Designing a minibinder against a HicB-like antitoxin domain

The surface this binder covered was made of a helix, the neighbouring strands and the loops around them. Alanine, glycine and valine supplied much of it, with polar and charged residues alongside. It belonged to a HicB-like antitoxin domain-containing protein from Methanomicrobia.

Target sequence: MKYKVVISKGKDGWYVVECPSIPGCVSQGKNFEEALENIKDAIQGCLAVLNEKIEIKGEEKLMEVAV

Starting design, a 94-residue minibinder: SPKREKYLKNIISLKTRARAIKSRVLKLRPSEKRSRIIILYNSLMKRMNRTEKSLKDPGVSAESLEELNYYTEKHEIQVKIALEAVEELEAEQN

Predicted structure:
Amino acid sequence: MKYKVVISKGKDGWYVVECPSIPGCVSQGKNFEEALENIKDAIQGCLAVLNEKIEIKGEEKLMEVAV
Amino acid sequence: SPKREKYLKNIISLKTRARAIKSRVLKLRPSEKRSRIIILYNSLMKRMNRTEKSLKDPGVSAESLEELNYYTEKHEIQVKIALEAVEELEAEQN
Repeated sequence: MKYKVVISKGKDGWYVVECPSIPGCVSQGKNFEEALENIKDAIQGCLAVLNEKIEIKGEEKLMEVAV
Repeated sequence: SPKREKYLKNIISLKTRARAIKSRVLKLRPSEKRSRIIILYNSLMKRMNRTEKSLKDPGVSAESLEELNYYTEKHEIQVKIALEAVEELEAEQN
């Protein structure tokens, strides 16, 4: 699965990155590539727990896809 | 500066809370859920360590201080998620 991230350069020259679809999933890096690597790691860490908290309501169906 | 000291205290306090969560999870029986909490903790600690390092830089600008404290607030969301997960696992194993 692909996740959209927002990346920008901070005031002191580091890059900041956030995954808006995952609450609290932020990271930073010294450069663009490091920031991307770090947010990928952050997403994996966040999803390790969050995927177990899915609640199925009414006629919703839970589906898993390979990422 | 007084803001840097305050924000540094915030991230240090948050890291202490995260370490307490790890200590609790390590006392539980091995399981897939336990392993997933440890994965989240390790990832989160790396992120918090980066925030703390930036806050400790004496050259950090006033605007960067506010941004770094915003990151601490975002890390806290994930610390709370980890706390809830360990509480659930403790309830399941008791």

Every structure and binding effect described here was predicted, and none was measured.

The binder's second helix ran along the target's helix, from N38 to V49, and reached strand residue Q28. Its third helix covered the target's V16 and V26 and the loops holding K11, D12, P23 and G24. Each candidate made one change to the best design so far, and only improvements were carried forward.

The first candidate, Y71->W in the third helix, was predicted to bind worse. Tyrosine had rested against the target's V16 and V26, whereas with tryptophan the binder could not be placed reliably. The larger ring may have been too bulky for these strands.

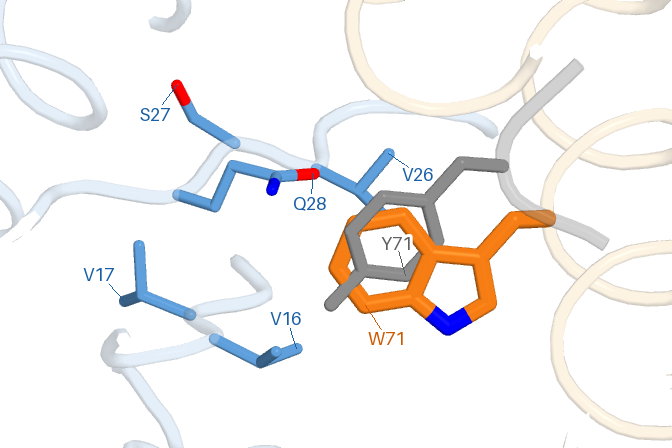
Y71->W near target V16, V26 and Q28, with the old side chain in gray, the new one in orange and target residues in blue. The close-ups each come from a single predicted structure, whose polar contacts are dashed; the text counts only contacts that most of the models share.

R47->L, in the second helix, made the binder less likely to bind, by the model. Arginine had touched the target's A42, and the leucine version had no dependable binding position. With the target's S27 and N38 nearby, a purely hydrocarbon side chain may have been a poor match.

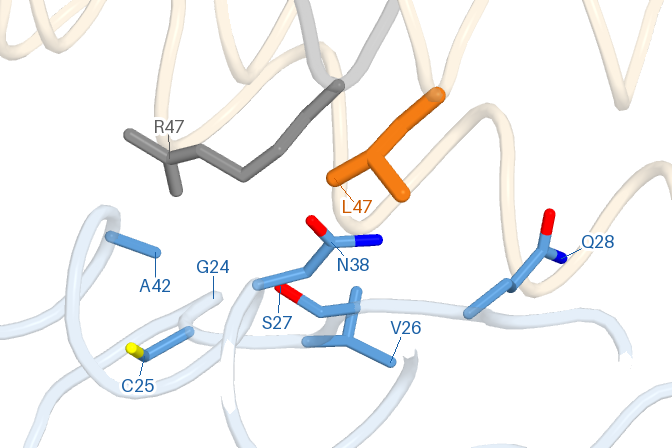
R47->L beside target S27, N38 and A42.

Near the start of the third helix, E63->I was predicted to be damaging. Glutamate had formed a salt bridge with the target's K11. Isoleucine cannot pair with a charge, which may explain why the modelled complex became uncertain.

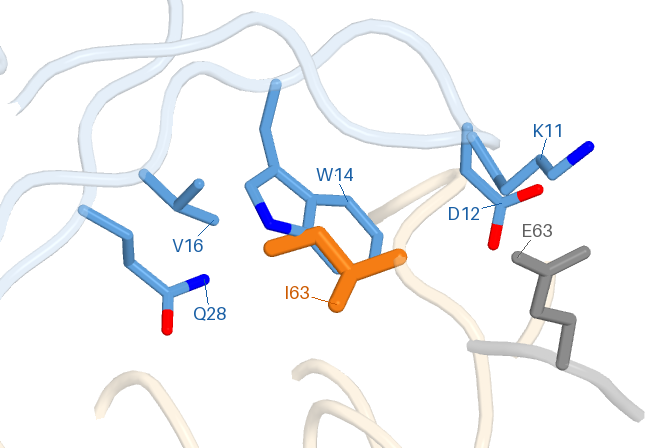
E63->I, laid onto the earlier design's pose, with target K11, D12 and W14.

Further along that helix, I77->K was inferior by the score. Isoleucine had covered the target's P23 and G24, and lysine left the docking in doubt. This stretch of loop has no charged side chain to offer a lysine, so it probably suited a compact nonpolar neighbour.

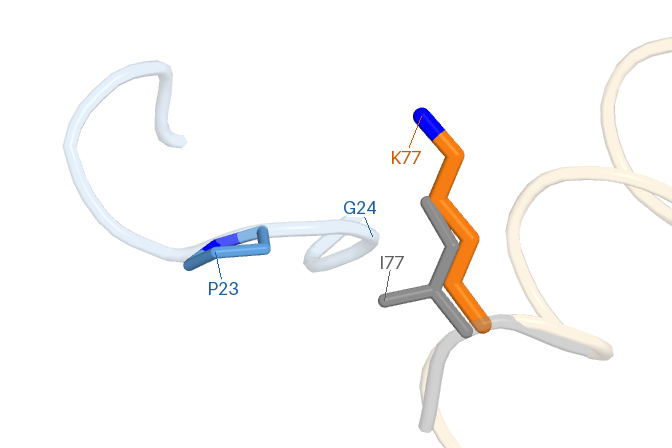
I77->K next to target P23 and G24.

R50->M, in the second helix, was predicted to bind better and became the best design so far. Arginine had touched the target's Q28 and hydrogen-bonded to N38, while methionine kept only the Q28 contact. Nearby, however, binder S43 and T51 gained hydrogen bonds to target D41 and Q28, respectively, and binder R47 reached target S27. A smaller, uncharged side chain may have let the whole helix settle more closely.

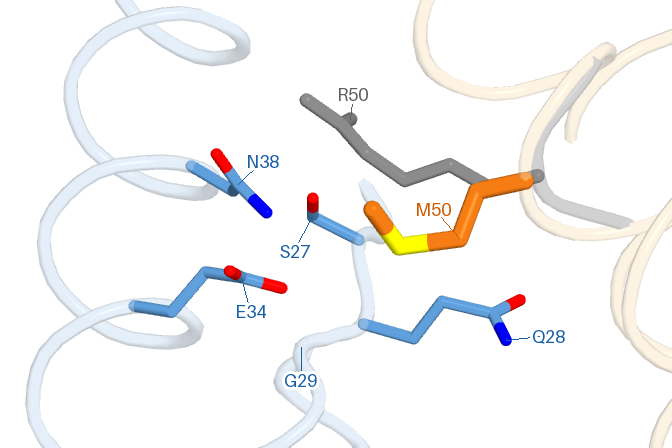
R50->M with target Q28, E34 and N38.

K74->L, in the third helix, was predicted to be tolerated, with no clear gain, so lysine stayed. Both side chains lay against the target's G24 and V26, although binder Y71 lost touch with V26. Lysine's carbon chain, more than its charge, seemed to be doing the work.

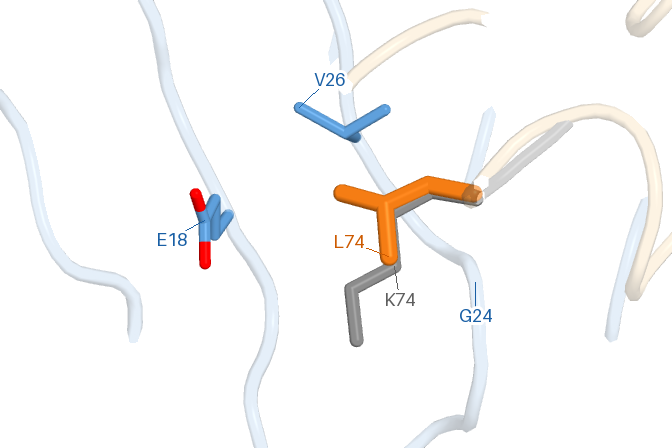
K74->L near target E18, G24 and V26.

The candidate with A85->L, late in the third helix, was less likely to bind, by the model. Alanine had only grazed the target's V49 and K53, and leucine engaged both along with E52. Binder K46 also gained a salt bridge to target D41, but S43 lost its bond to that residue, and binder L40 and Q78 lost contact with target G45 and C46. Extra bulk at the edge may have loosened the centre.

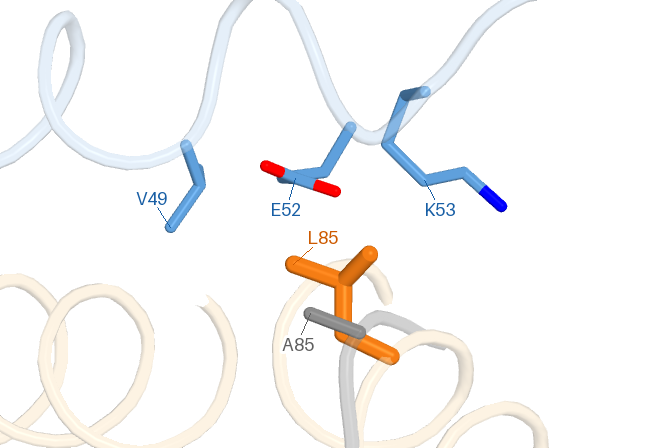
A85->L beside target V49, E52 and K53.

Back in the second helix, R47->H was predicted to be advantageous and was carried forward with M50. Arginine had leaned on the target's S27 and A42. Histidine kept those contacts, reached N38, and hydrogen-bonded to S27, D41 and the backbone of A42. Binder M50 also met target N38, while T51 and I81 lost their contacts with target Q28 and L50. A compact ring that can donate and accept hydrogen bonds plausibly suited this polar site better than arginine or leucine.

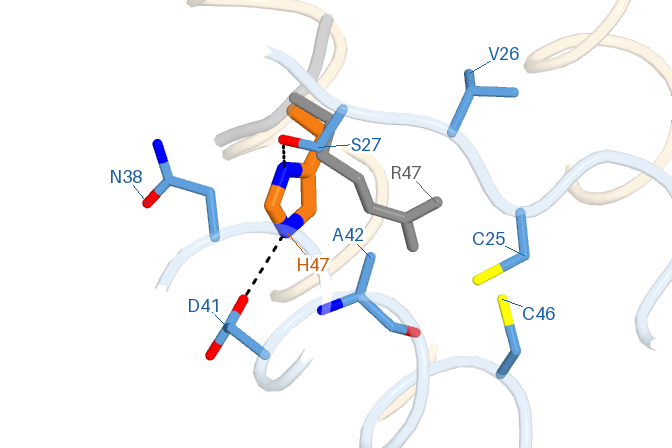
R47->H among target S27, N38, D41 and A42.

One turn away, S43->E was predicted to bind far worse. Serine had sat lightly against the target's D41, A42 and G45, and glutamate gave no convincing complex. It probably crowded the target helix while bringing a negative charge up to D41.

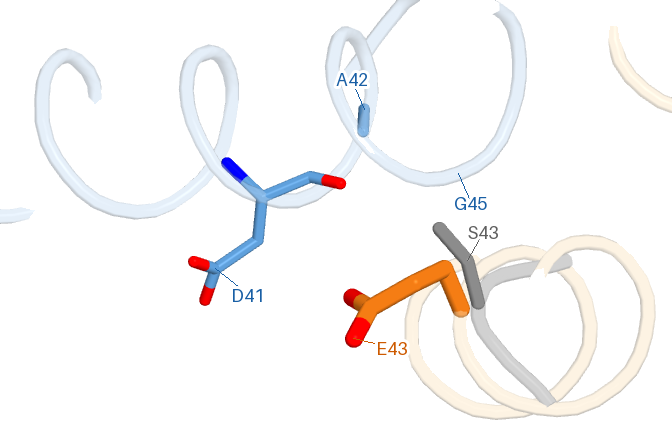
S43->E with target D41, A42 and G45.

H75->M, in the third helix, was inferior by the score. Histidine had just brushed the target's G24 and V26, and methionine made firmer contact with V26. Binder L40 and T51 gained contacts too, but H47 lost its bond to the backbone of target A42, and Y71 parted from target S27. Those losses may have outweighed the gains.

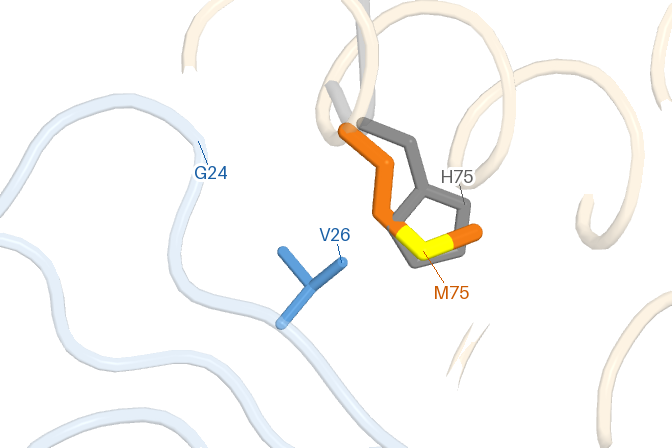
H75->M next to target G24 and V26.

With I77->W, the binder was far less likely to bind, by the model. Tryptophan covered the target's P23 and G24 as isoleucine had, and binder I81 gained contact with target V49. The contacts did not explain the drop, though the big ring may have fitted the loop awkwardly.

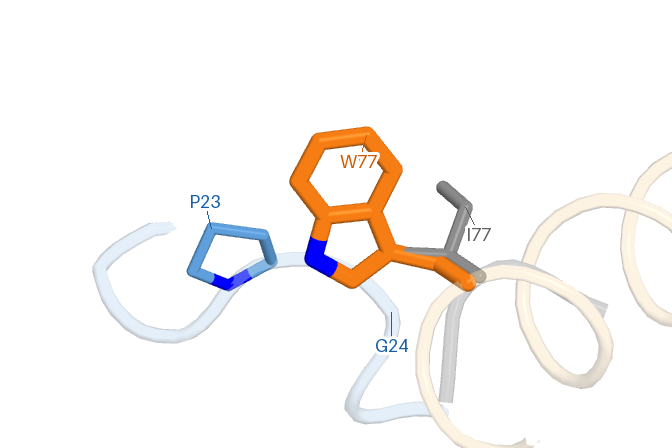
I77->W beside target P23 and G24.

Y71->L was superior by the score and joined H47 and M50 in the best design so far. Tyrosine had by then touched the target's V16, V26 and S27 and hydrogen-bonded to the backbone of V17. Leucine touched only V26 and Q28. Together with the tryptophan result, this suggested that a smaller nonpolar side chain fitted these strands more comfortably, even at the cost of a hydrogen bond.

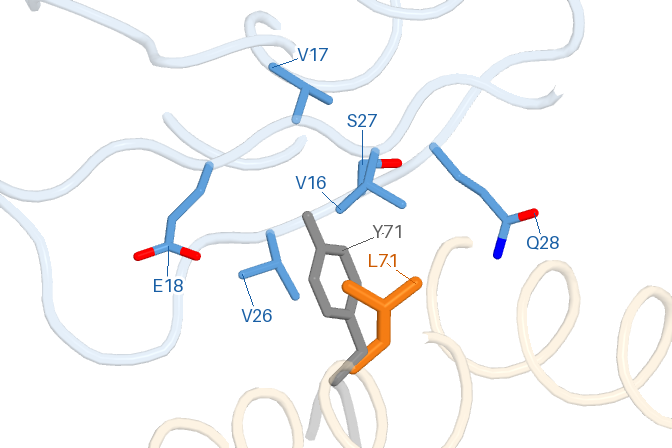
Y71->L with target V16, V17, V26 and Q28.

H75->A was predicted to be highly damaging. Like histidine, alanine hardly reached the target's G24 and V26. Binder T51, Y70 and L71 gained contacts, but K74 came away from target G24 and S43 lost its bond to the backbone of target D41. Since methionine had also fared worse, histidine may have been holding its neighbours in position.

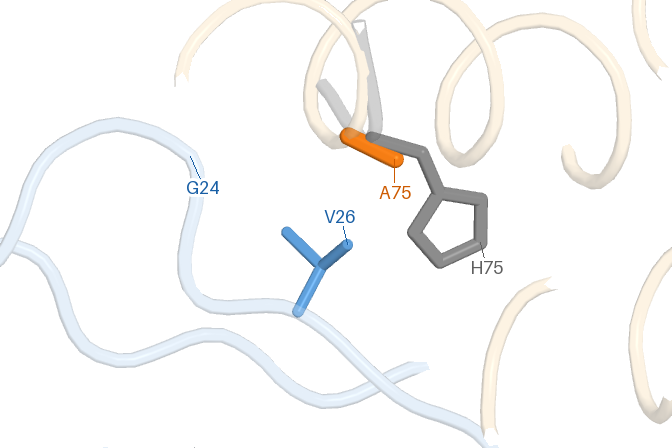
H75->A near target G24 and V26.

Also in the third helix, I81->W was predicted to bind worse. Isoleucine had skimmed the target's V49, whereas tryptophan spread over I22, P23 and L50, and binder E84 gained a salt bridge to target K53. Binder S43 again lost its bond to the D41 backbone, hinting that the added bulk disturbed the central fit.

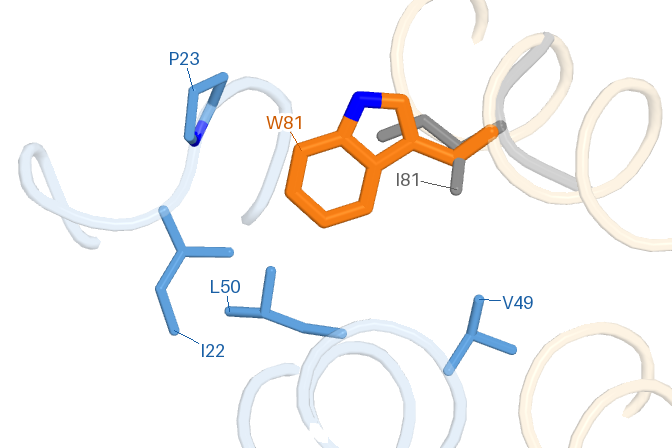
I81->W among target I22, P23, V49 and L50.

S54->Q, near the end of the second helix, was about equal by the score and was not kept. Serine's hydrogen bond to the target's Q28 gave way to a contact with W14, while binder T51 bonded to Q28 instead. The exchange appeared to be an even one.

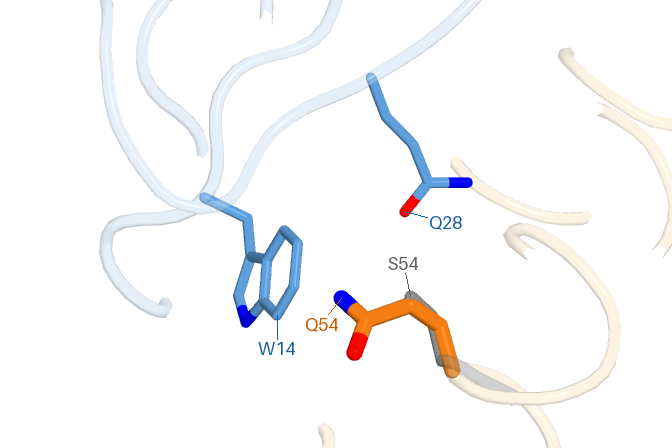
S54->Q with target W14 and Q28.

Earlier in the same helix, L40->V left the binder far less likely to bind, by the model. Both side chains touched the target's V49, and binder T51 gained a bond to target Q28, so the contacts did not account for the result. Valine is shorter and less at home in a helix than leucine, and either could have mattered.

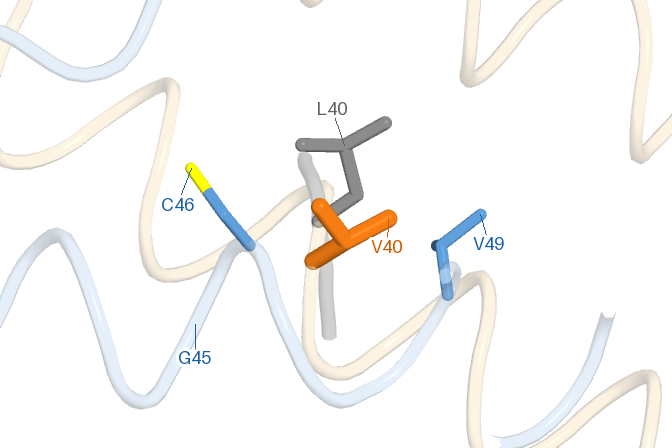
L40->V beside target G45, C46 and V49.

The best design overall combined R47->H, R50->M and Y71->L. It was predicted to bind far better than the starting design, and its interface was modelled with confidence.

Final sequence: SPKREKYLKNIISLKTRARAIKSRVLKLRPSEKRSRIIILYNSLMKHMNMTEKSLKDPGVSAESLEELNYLTEKHEIQVKIALEAVEELEAEQN

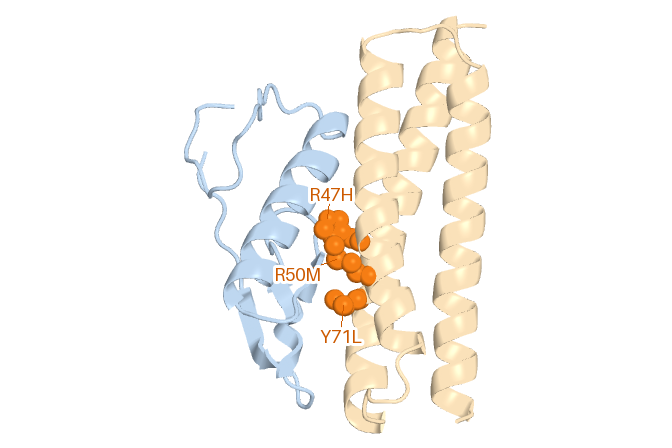
The whole final complex, with the target in pale blue, the binder in pale orange and the changed side chains H47, M50 and L71 as orange spheres.

Against this target, the predictions favored a compact polar centre on the binder's second helix: histidine at 47, bonded to target S27 and D41, and a small serine at 43. In the final model, binder K46 also paired with D41. Around that centre they favored medium-sized nonpolar side chains, with L40 on target V49, M50 on Q28 and N38, L71 on V26 and Q28, and I77 on P23 and G24. They also favored keeping binder E63 opposite target K11, and H75 despite its scant direct contact. Binder positions 54 and 74 each tolerated the one alternative tried.

The predictions argued against tryptophan at 71, 77 or 81, leucine at 47 or 85, glutamate at 43, lysine at 77 and valine at 40. Added contacts were a poor guide to improvement, especially when they came at the expense of the hydrogen bonds from binder S43 and H47 to the target helix.